Engineer: The target is a bacterial DUF3806 domain-containing protein: MKTHVEFRSDKFPPYEGEEEEINPDLLGKRLAEYLEQKLNAEGIETGEMNPEDWGWVLPIKNDSFSLWIGCGHYQEYSDGYLCFVIPSKPVIRRFFKKIDTTQKVSRITDALDNIFTSDPDIRNVRWWDESEVNL

The starting binder is a nanobody: DVQLQESGGGSVQAGGSLTLSCTASGLSSNFEIMGWYRQAPGKERELIATILAARVITYKDSVQGRFIITRDNTGDNTKSTVTLQMNRLKPEDTAVYYCNTFDVREYEYTWGQGTRVTVSS

A model of the two together, with the target as the first chain:
């Protein structure tokens, strides 16, 4: 199950005045806002975005299990970004049950692929192999 | 169930090098973000480096080019060792160094106990 996607874009510069507090350059805030807009426009309801020390978290409304998108930045490229969908495993455990995640996760990853590949300002869209995720 | 153990702290003269190590166990996935922070006396704790899946690395500007973070996830997906190679150390690098992980399963940070680094002139 592919859950990590990298790409290049100049669309997501850091915001002025907020970039120095928790997340250097506030990396991923504009990207998370962009995805929030695009996903809701496709009928995928999101929750409130949260900053983290490594990027931004965009929760996805889901009654069955916690579902969210992480947005990060490649330091090696000023225009390089990574998004990843959690859960990354096809089956998770909750209490004493196994829960299949594949349908809900694939809906999100398919939406991300469509969003990124349809935008001419987003370049070099690449989904990671499982070997790049599972070390 | 994530458990973190730092090691490698000590005293060194300015210009010297130290290698810090953080052994993490009980990791829930390869996606966990691990980082190094430091806290100098009388200062707030600051992030100095992060590493995601052994591949996506970020450094604070003041350590970029001098510090190198690496992560070894080989063999067991529930274990990882993160190393911070600190080169060309300055007295301003004197601090307690903490490693942490962001556990995507529990959606929370786990912190080590810290290891002290002292850099003398």
């Amino acid at each position: 199950m592919k859950t990590h996607v990298e790409f290049r874009s100049d669309k997501f510069p850091p915001y002025e005045g907020e970039e120095e507090e928790i997340n250097p350059d506030l990396l991923g805030k504009r990207l998370a806002e962009y995805l929030e807009q695009k996903l809701n426009a496709e009928g995928i309801e999101t929750g409130e975005m949260n900053p983290e020390d490594w990027g931004w978290v965009l929760p996805i409304k889901n009654d069955s299990f916690s579902l969210w998108i992480g947005c990060g930045h490649y330091q090696e490229y000023s225009d390089g970004y990574l998004c990843f969908v959690i859960p990354s495993k096809p089956v998770i455990r909750r209490f004493f049950k196994k829960i299949d995640t594949t349908q809900k996760v694939s809906r999100i990853t398919d939406a991300l692929d469509n969003i990124f590949t349809s935008d001419p300002d987003i370049r070099n869209v690449r989904w990671w192999d499982e070997s790049e995720v599972n070390l | 169930d994530v458990q973190l153990q730092e090691s490698g702290g000590g005293s060194v003269q300015a210009g010297g090098s130290l290698t810090l190590s953080c052994t993490a166990s009980g990791l829930s996935s390869n996606f966990e973000i691990m980082g190094w922070y430091r806290q100098a006396p009388g200062k707030e704790r600051e992030l100095i480096a992060t590493i995601l899946a052994a591949r996506v690395i970020t450094y604070k500007d003041s350590v970029q080019g001098r510090f190198i973070i690496t992560r070894d996830n080989t063999g067991d997906n529930t274990k990882s060792t993160v190393t911070l190679q600190m080169n060309r150390l300055k007295p301003e690098d004197t601090a307690v160094y903490y490693c942490n992980t962001f556990d995507v399963r529990e959606y929370e940070y786990t912190w080590g106990q810290g290891t002290r680094v002292t850099v003398s002139s």

How does it sit?

Analyst: Every structure and binding effect here comes from computation, not experiment. Numbering is sequential along each chain, without an antibody scheme. CDR1 reaches the target's His4, Trp54 and C-terminal helix. CDR2 lies against target Leu82, Phe84 and Trp128, while CDR3 covers target Trp54, Trp68 and Ile86. Binder tyrosines hydrogen-bond to the target's acidic Glu52 and Asp53.

Engineer: What does Tyr107Trp do in CDR3?

Analyst: The tyrosine hydrogen-bonds to target Glu52 and rests against Val57 and Trp68. With tryptophan, computed binding goes down sharply. No reliable pose emerges, so poor accommodation of the larger ring is only a guess.

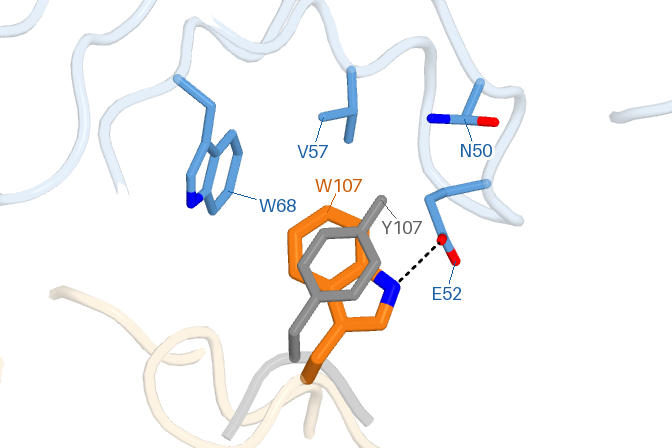
Tyr107Trp, with the old side chain gray, the new one orange, and target Glu52, Val57 and Trp68 blue. These views use one predicted model apiece and draw its polar contacts as dashes; the discussion ignores those that don't recur across predictions.

Engineer: And Tyr109Trp, in the same loop?

Analyst: This tyrosine hydrogen-bonds to target Glu52 and the Asp53 backbone. The substitution is predicted to be strongly deleterious. Tryptophan leans on target Trp54, which apparently cannot repay the lost bonds.

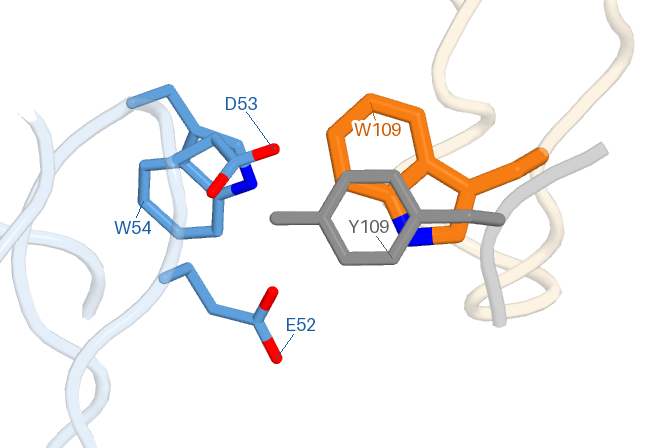
Tyr109Trp beside target Glu52, Asp53 and Trp54.

Engineer: What about Tyr107Phe?

Analyst: That removes the hydroxyl bonded to target Glu52, and predicted affinity decreases. The ring still meets target Val57 and Trp68, suggesting that the hydrogen bond itself matters.

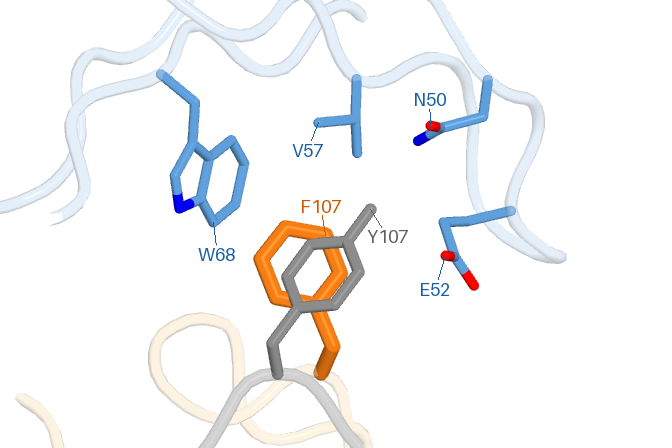
Tyr107Phe with target Glu52, Val57 and Trp68.

Engineer: How does Asn30Thr fare in CDR1?

Analyst: Asparagine touches and hydrogen-bonds to target Asn134. The change is predicted to be neutral. A backbone hydrogen bond now links the two positions, so the amide seems dispensable.

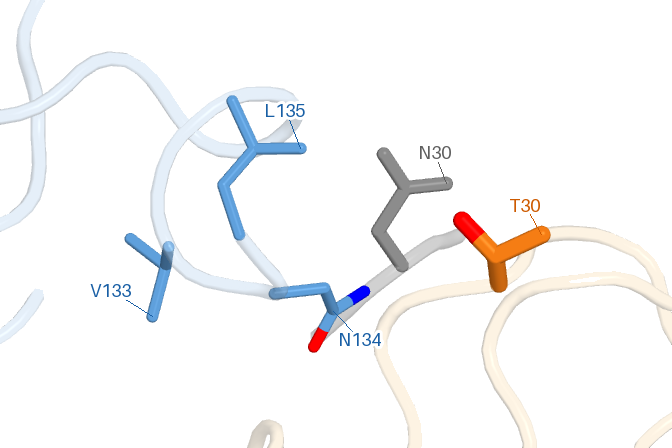
Asn30Thr near target Val133, Asn134 and Leu135.

Engineer: What of Arg55Ser in CDR2?

Analyst: Arginine lies against target Trp128 and forms a salt bridge with Glu132, though near the positive Arg126. Serine is expected to hurt. It only grazes target Tyr74 and is probably too short to replace those contacts.

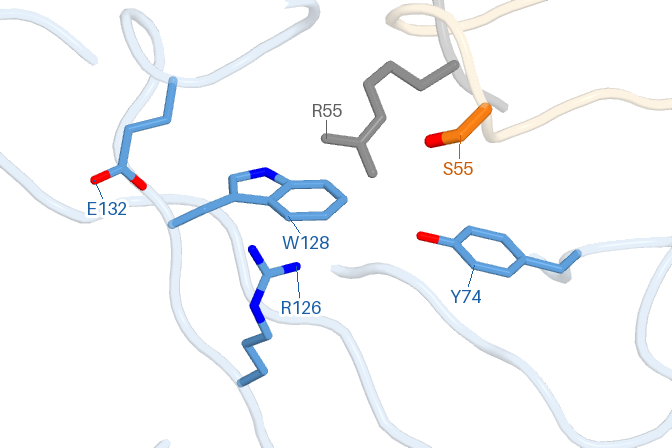
Arg55Ser among target Tyr74, Arg126, Trp128 and Glu132.

Engineer: And nearby Ala53Gly?

Analyst: Alanine's methyl touches target Trp128. Without it, computed binding holds level. Glycine makes no lasting contact, so that touch likely contributes little.

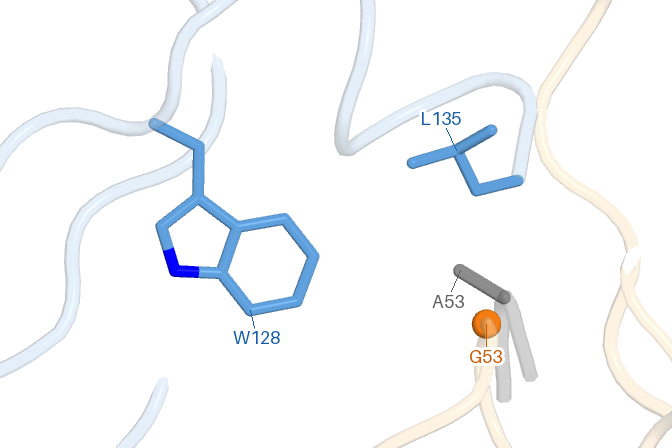
Ala53Gly with target Trp128 and Leu135.

Engineer: What happens with Ile33Leu in CDR1?

Analyst: Isoleucine sits against target Trp54. Predicted affinity decreases in this round. Leucine reaches the same residue, so the contacts don't explain the loss.

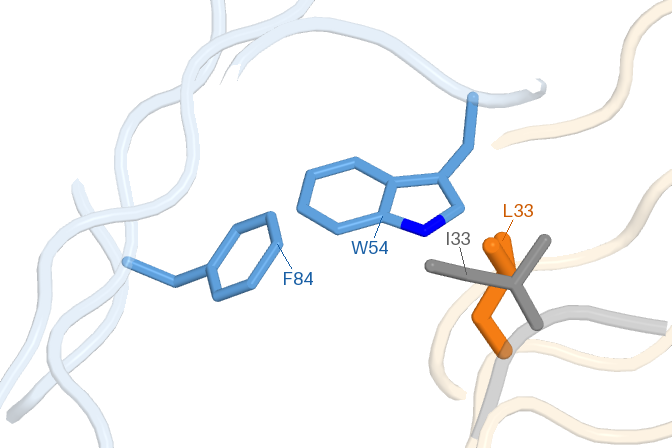
Ile33Leu beside target Trp54 and Phe84.

Engineer: Arg105Glu reverses a charge in CDR3. What follows?

Analyst: Arginine has no stable partner on the target. Glutamate is expected to help, and this design replaces the start as the incumbent, the best so far. It touches target Ile86 and hydrogen-bonds to Ser88's side chain and backbone, plausibly turning an idle position into an anchor.

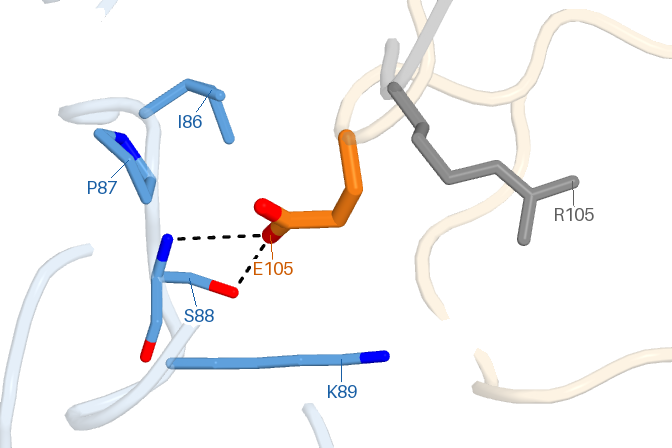
Arg105Glu alongside target Ile86, Pro87, Ser88 and Lys89.

Engineer: With binder Glu105 kept, what does Val104Tyr do?

Analyst: Valine nestles against target Trp68 and Ile86. Computed binding goes down with tyrosine. It adds target Phe84, but binder Glu105 loses its Ile86 contact and its bond to the Ser88 backbone, and binder Phe31 leaves target His4. The bulk may displace its neighbors.

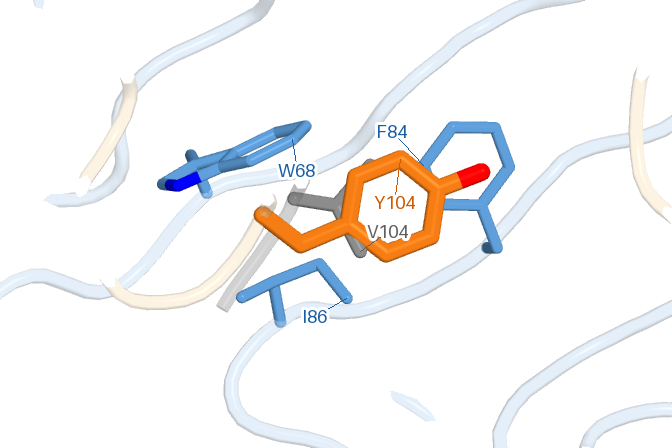
Val104Tyr with target Trp68, Phe84 and Ile86.

Engineer: How about Asn30Arg?

Analyst: In the incumbent, asparagine simply touches target Asn134. Predicted affinity is essentially unchanged. Arginine bonds to Asn134 and forms a salt bridge with target Glu130, but binder Arg55 loses target Trp128 and Glu132, so the effects may cancel.

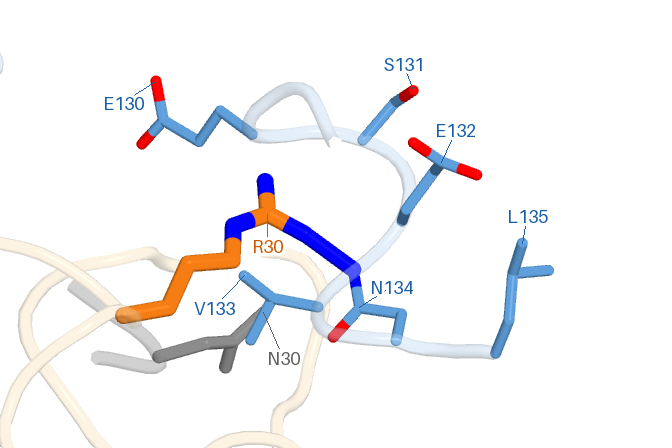
Asn30Arg near target Glu130, Glu132 and Asn134.

Engineer: And Tyr107Gln?

Analyst: Tyrosine still bonds to target Glu52 and covers Val57 and Trp68. Glutamine is predicted to be deleterious. Only the Trp68 contact survives, suggesting that a flexible polar group cannot replace a hydroxyl held on a ring.

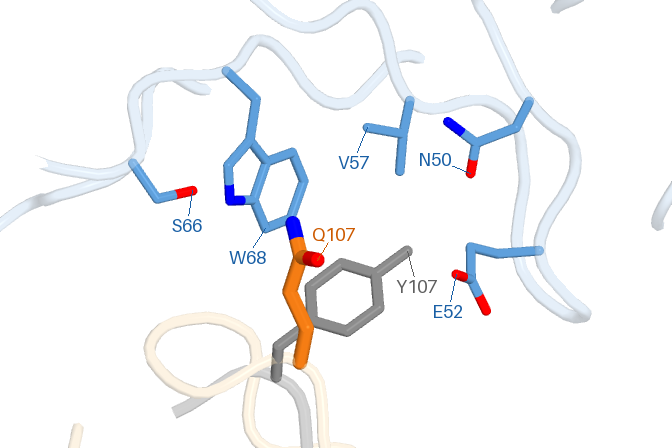
Tyr107Gln among target Glu52, Val57, Ser66 and Trp68.

Engineer: What does Glu105Asp do?

Analyst: Glutamate touches target Ile86 and bonds to Ser88. Shortening it leaves computed binding about the same. Aspartate gives up Ile86 but keeps the Ser88 bonds, pointing to the carboxylate as the useful part. The incumbent keeps glutamate.

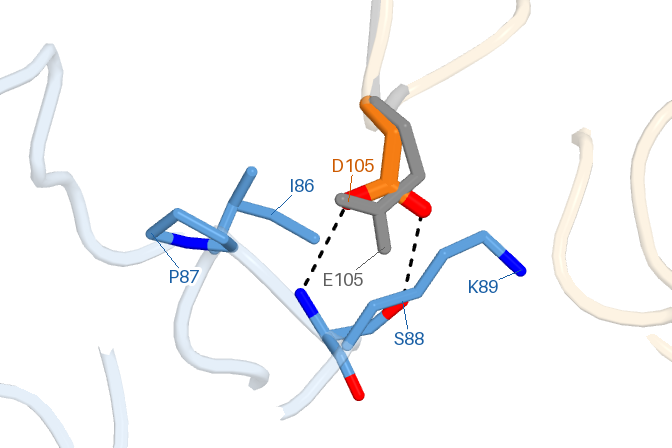
Glu105Asp beside target Ile86 and Ser88.

Engineer: And Ile33Val?

Analyst: This trims the side chain resting on target Trp54, with a neutral predicted effect. Valine retains the contact. Like isoleucine, and unlike leucine, it branches at the beta carbon, which may be the shape this site prefers.

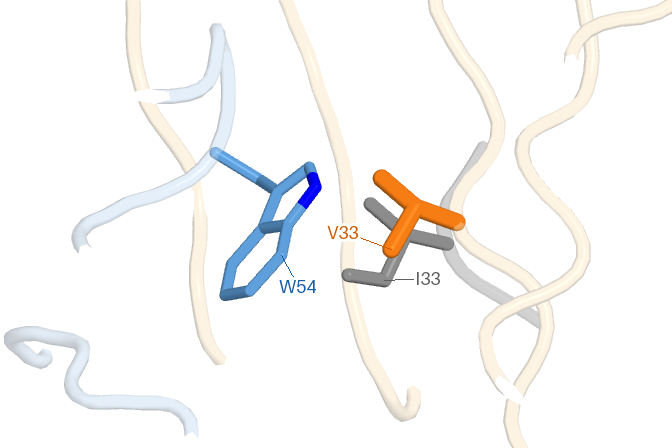
Ile33Val next to target Trp54.

Engineer: What about Arg55Phe?

Analyst: Here arginine pairs with target Glu6 and Glu132, lies on Trp128 and sits near Arg126. Predicted affinity hardly moves. Phenylalanine keeps only Trp128, which serine loses, so packing may matter more than charge. Relief of repulsion from Arg126 could also offset the lost salt bridges.

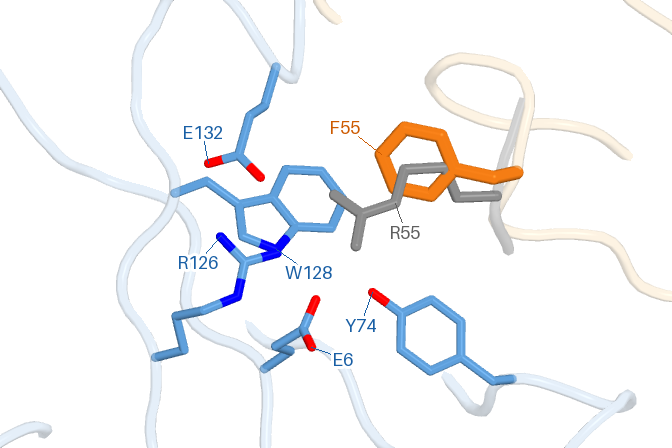
Arg55Phe with target Glu6, Arg126, Trp128 and Glu132.

Engineer: How does Phe31Tyr fare in CDR1?

Analyst: Phenylalanine contacts target His4 and Val133. Tyrosine is expected to make little difference. It has the same partners, and its hydroxyl apparently finds nothing to bond with.

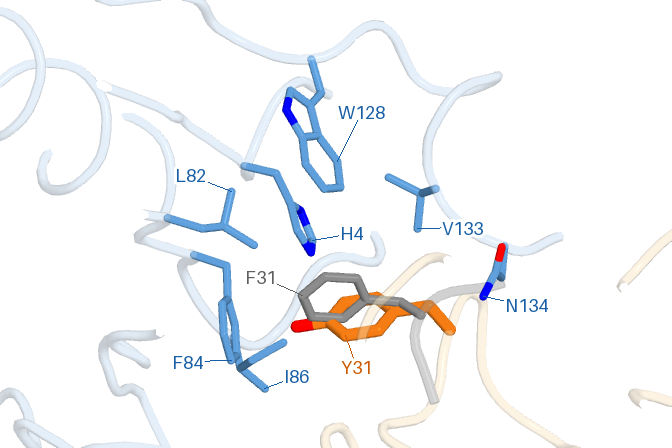
Phe31Tyr near target His4, Trp128 and Val133.

Engineer: And Phe31Trp?

Analyst: Starting from the same contacts with target His4 and Val133, computed binding goes up, so tryptophan joins Glu105 in the incumbent. It keeps both and reaches target Trp128, while binder Asn30 and Ala53 gain contact with Val133. The broader ring probably fills this space more completely.

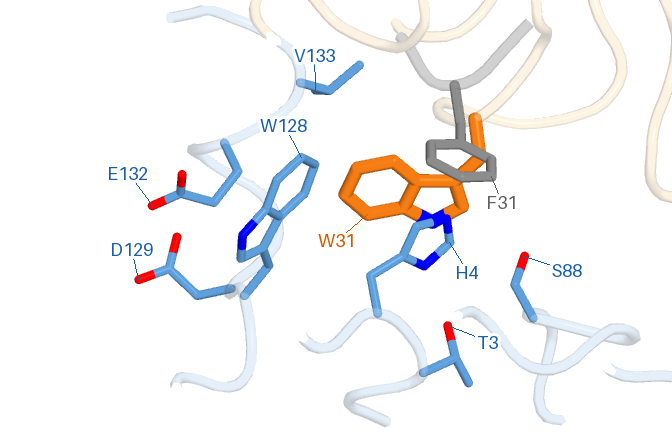
Phe31Trp among target His4, Trp128 and Val133.

Engineer: What does Thr50Ile do in CDR2?

Analyst: Threonine only brushes target Asp53. Isoleucine is predicted to be beneficial and is carried forward. It presses against target Asp53 and Trp54, and the added nonpolar surface likely outweighs the contacts that binder Arg55 and Val56 lose elsewhere.

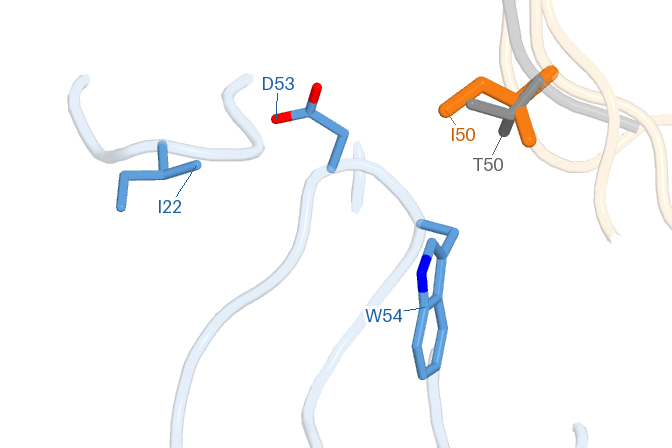
Thr50Ile with target Ile22, Asp53 and Trp54.

Engineer: And Arg55Lys?

Analyst: Arginine now pairs with target Glu6, Glu76 and Glu132, bonds to Tyr74, and lies on Trp128 near Arg126. Predicted affinity stays level in this round, so arginine remains. Lysine touches Tyr74 and Trp128 and pairs only with Glu132, again suggesting that extra salt bridges add little.

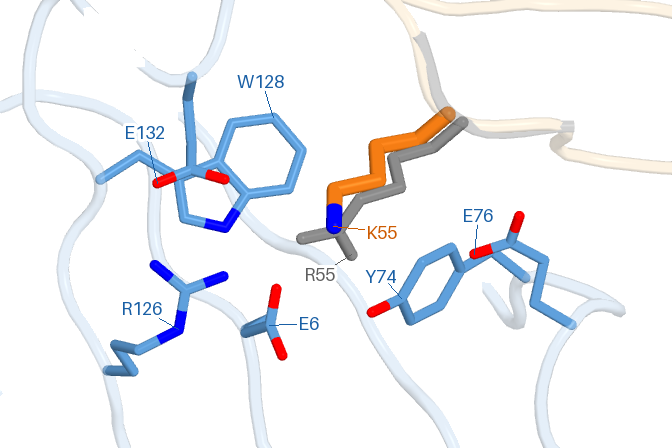
Arg55Lys beside target Glu6, Tyr74, Glu76, Trp128 and Glu132.

Engineer: Which design comes out best overall?

Analyst: The one combining Phe31Trp, Thr50Ile and Arg105Glu: DVQLQESGGGSVQAGGSLTLSCTASGLSSNWEIMGWYRQAPGKERELIAIILAARVITYKDSVQGRFIITRDNTGDNTKSTVTLQMNRLKPEDTAVYYCNTFDVEEYEYTWGQGTRVTVSS

Its predicted binding is far better than the starting design's, and its interface is modelled with confidence.

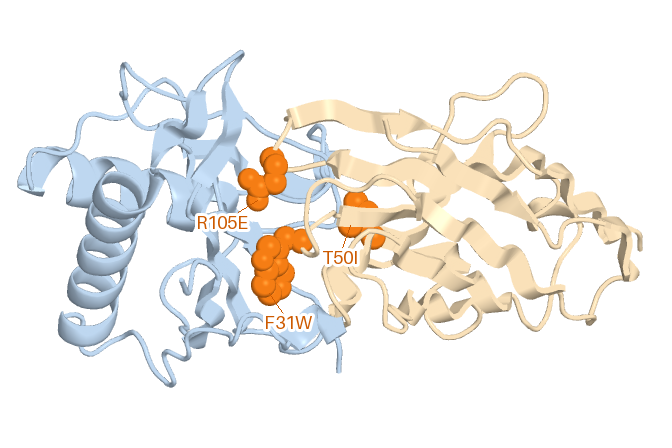
The final complex, with the target pale blue, the binder pale orange, and the Phe31Trp, Thr50Ile and Arg105Glu side chains as orange spheres.

Engineer: So what does this target want from a binder?

Analyst: The predictions favor tyrosines at binder positions 107 and 109, bonding to target Glu52, and a carboxylate at 105 for target Ser88. They favor tryptophan at binder position 31 against target His4, Trp128 and Val133. Against target Trp54, they prefer isoleucine at binder position 50 and isoleucine or valine at 33. Binder position 55 seems to need enough size to reach target Trp128, charged or not, while 30 and 53 tolerate the substitutions tried.

They argue against replacing either of those tyrosines, even with tryptophan, and against serine at 55, leucine at 33 or tyrosine in place of the compact Val104. Extra bulk appears useful where it adds packing while sparing the hydrogen bonds that anchor CDR3.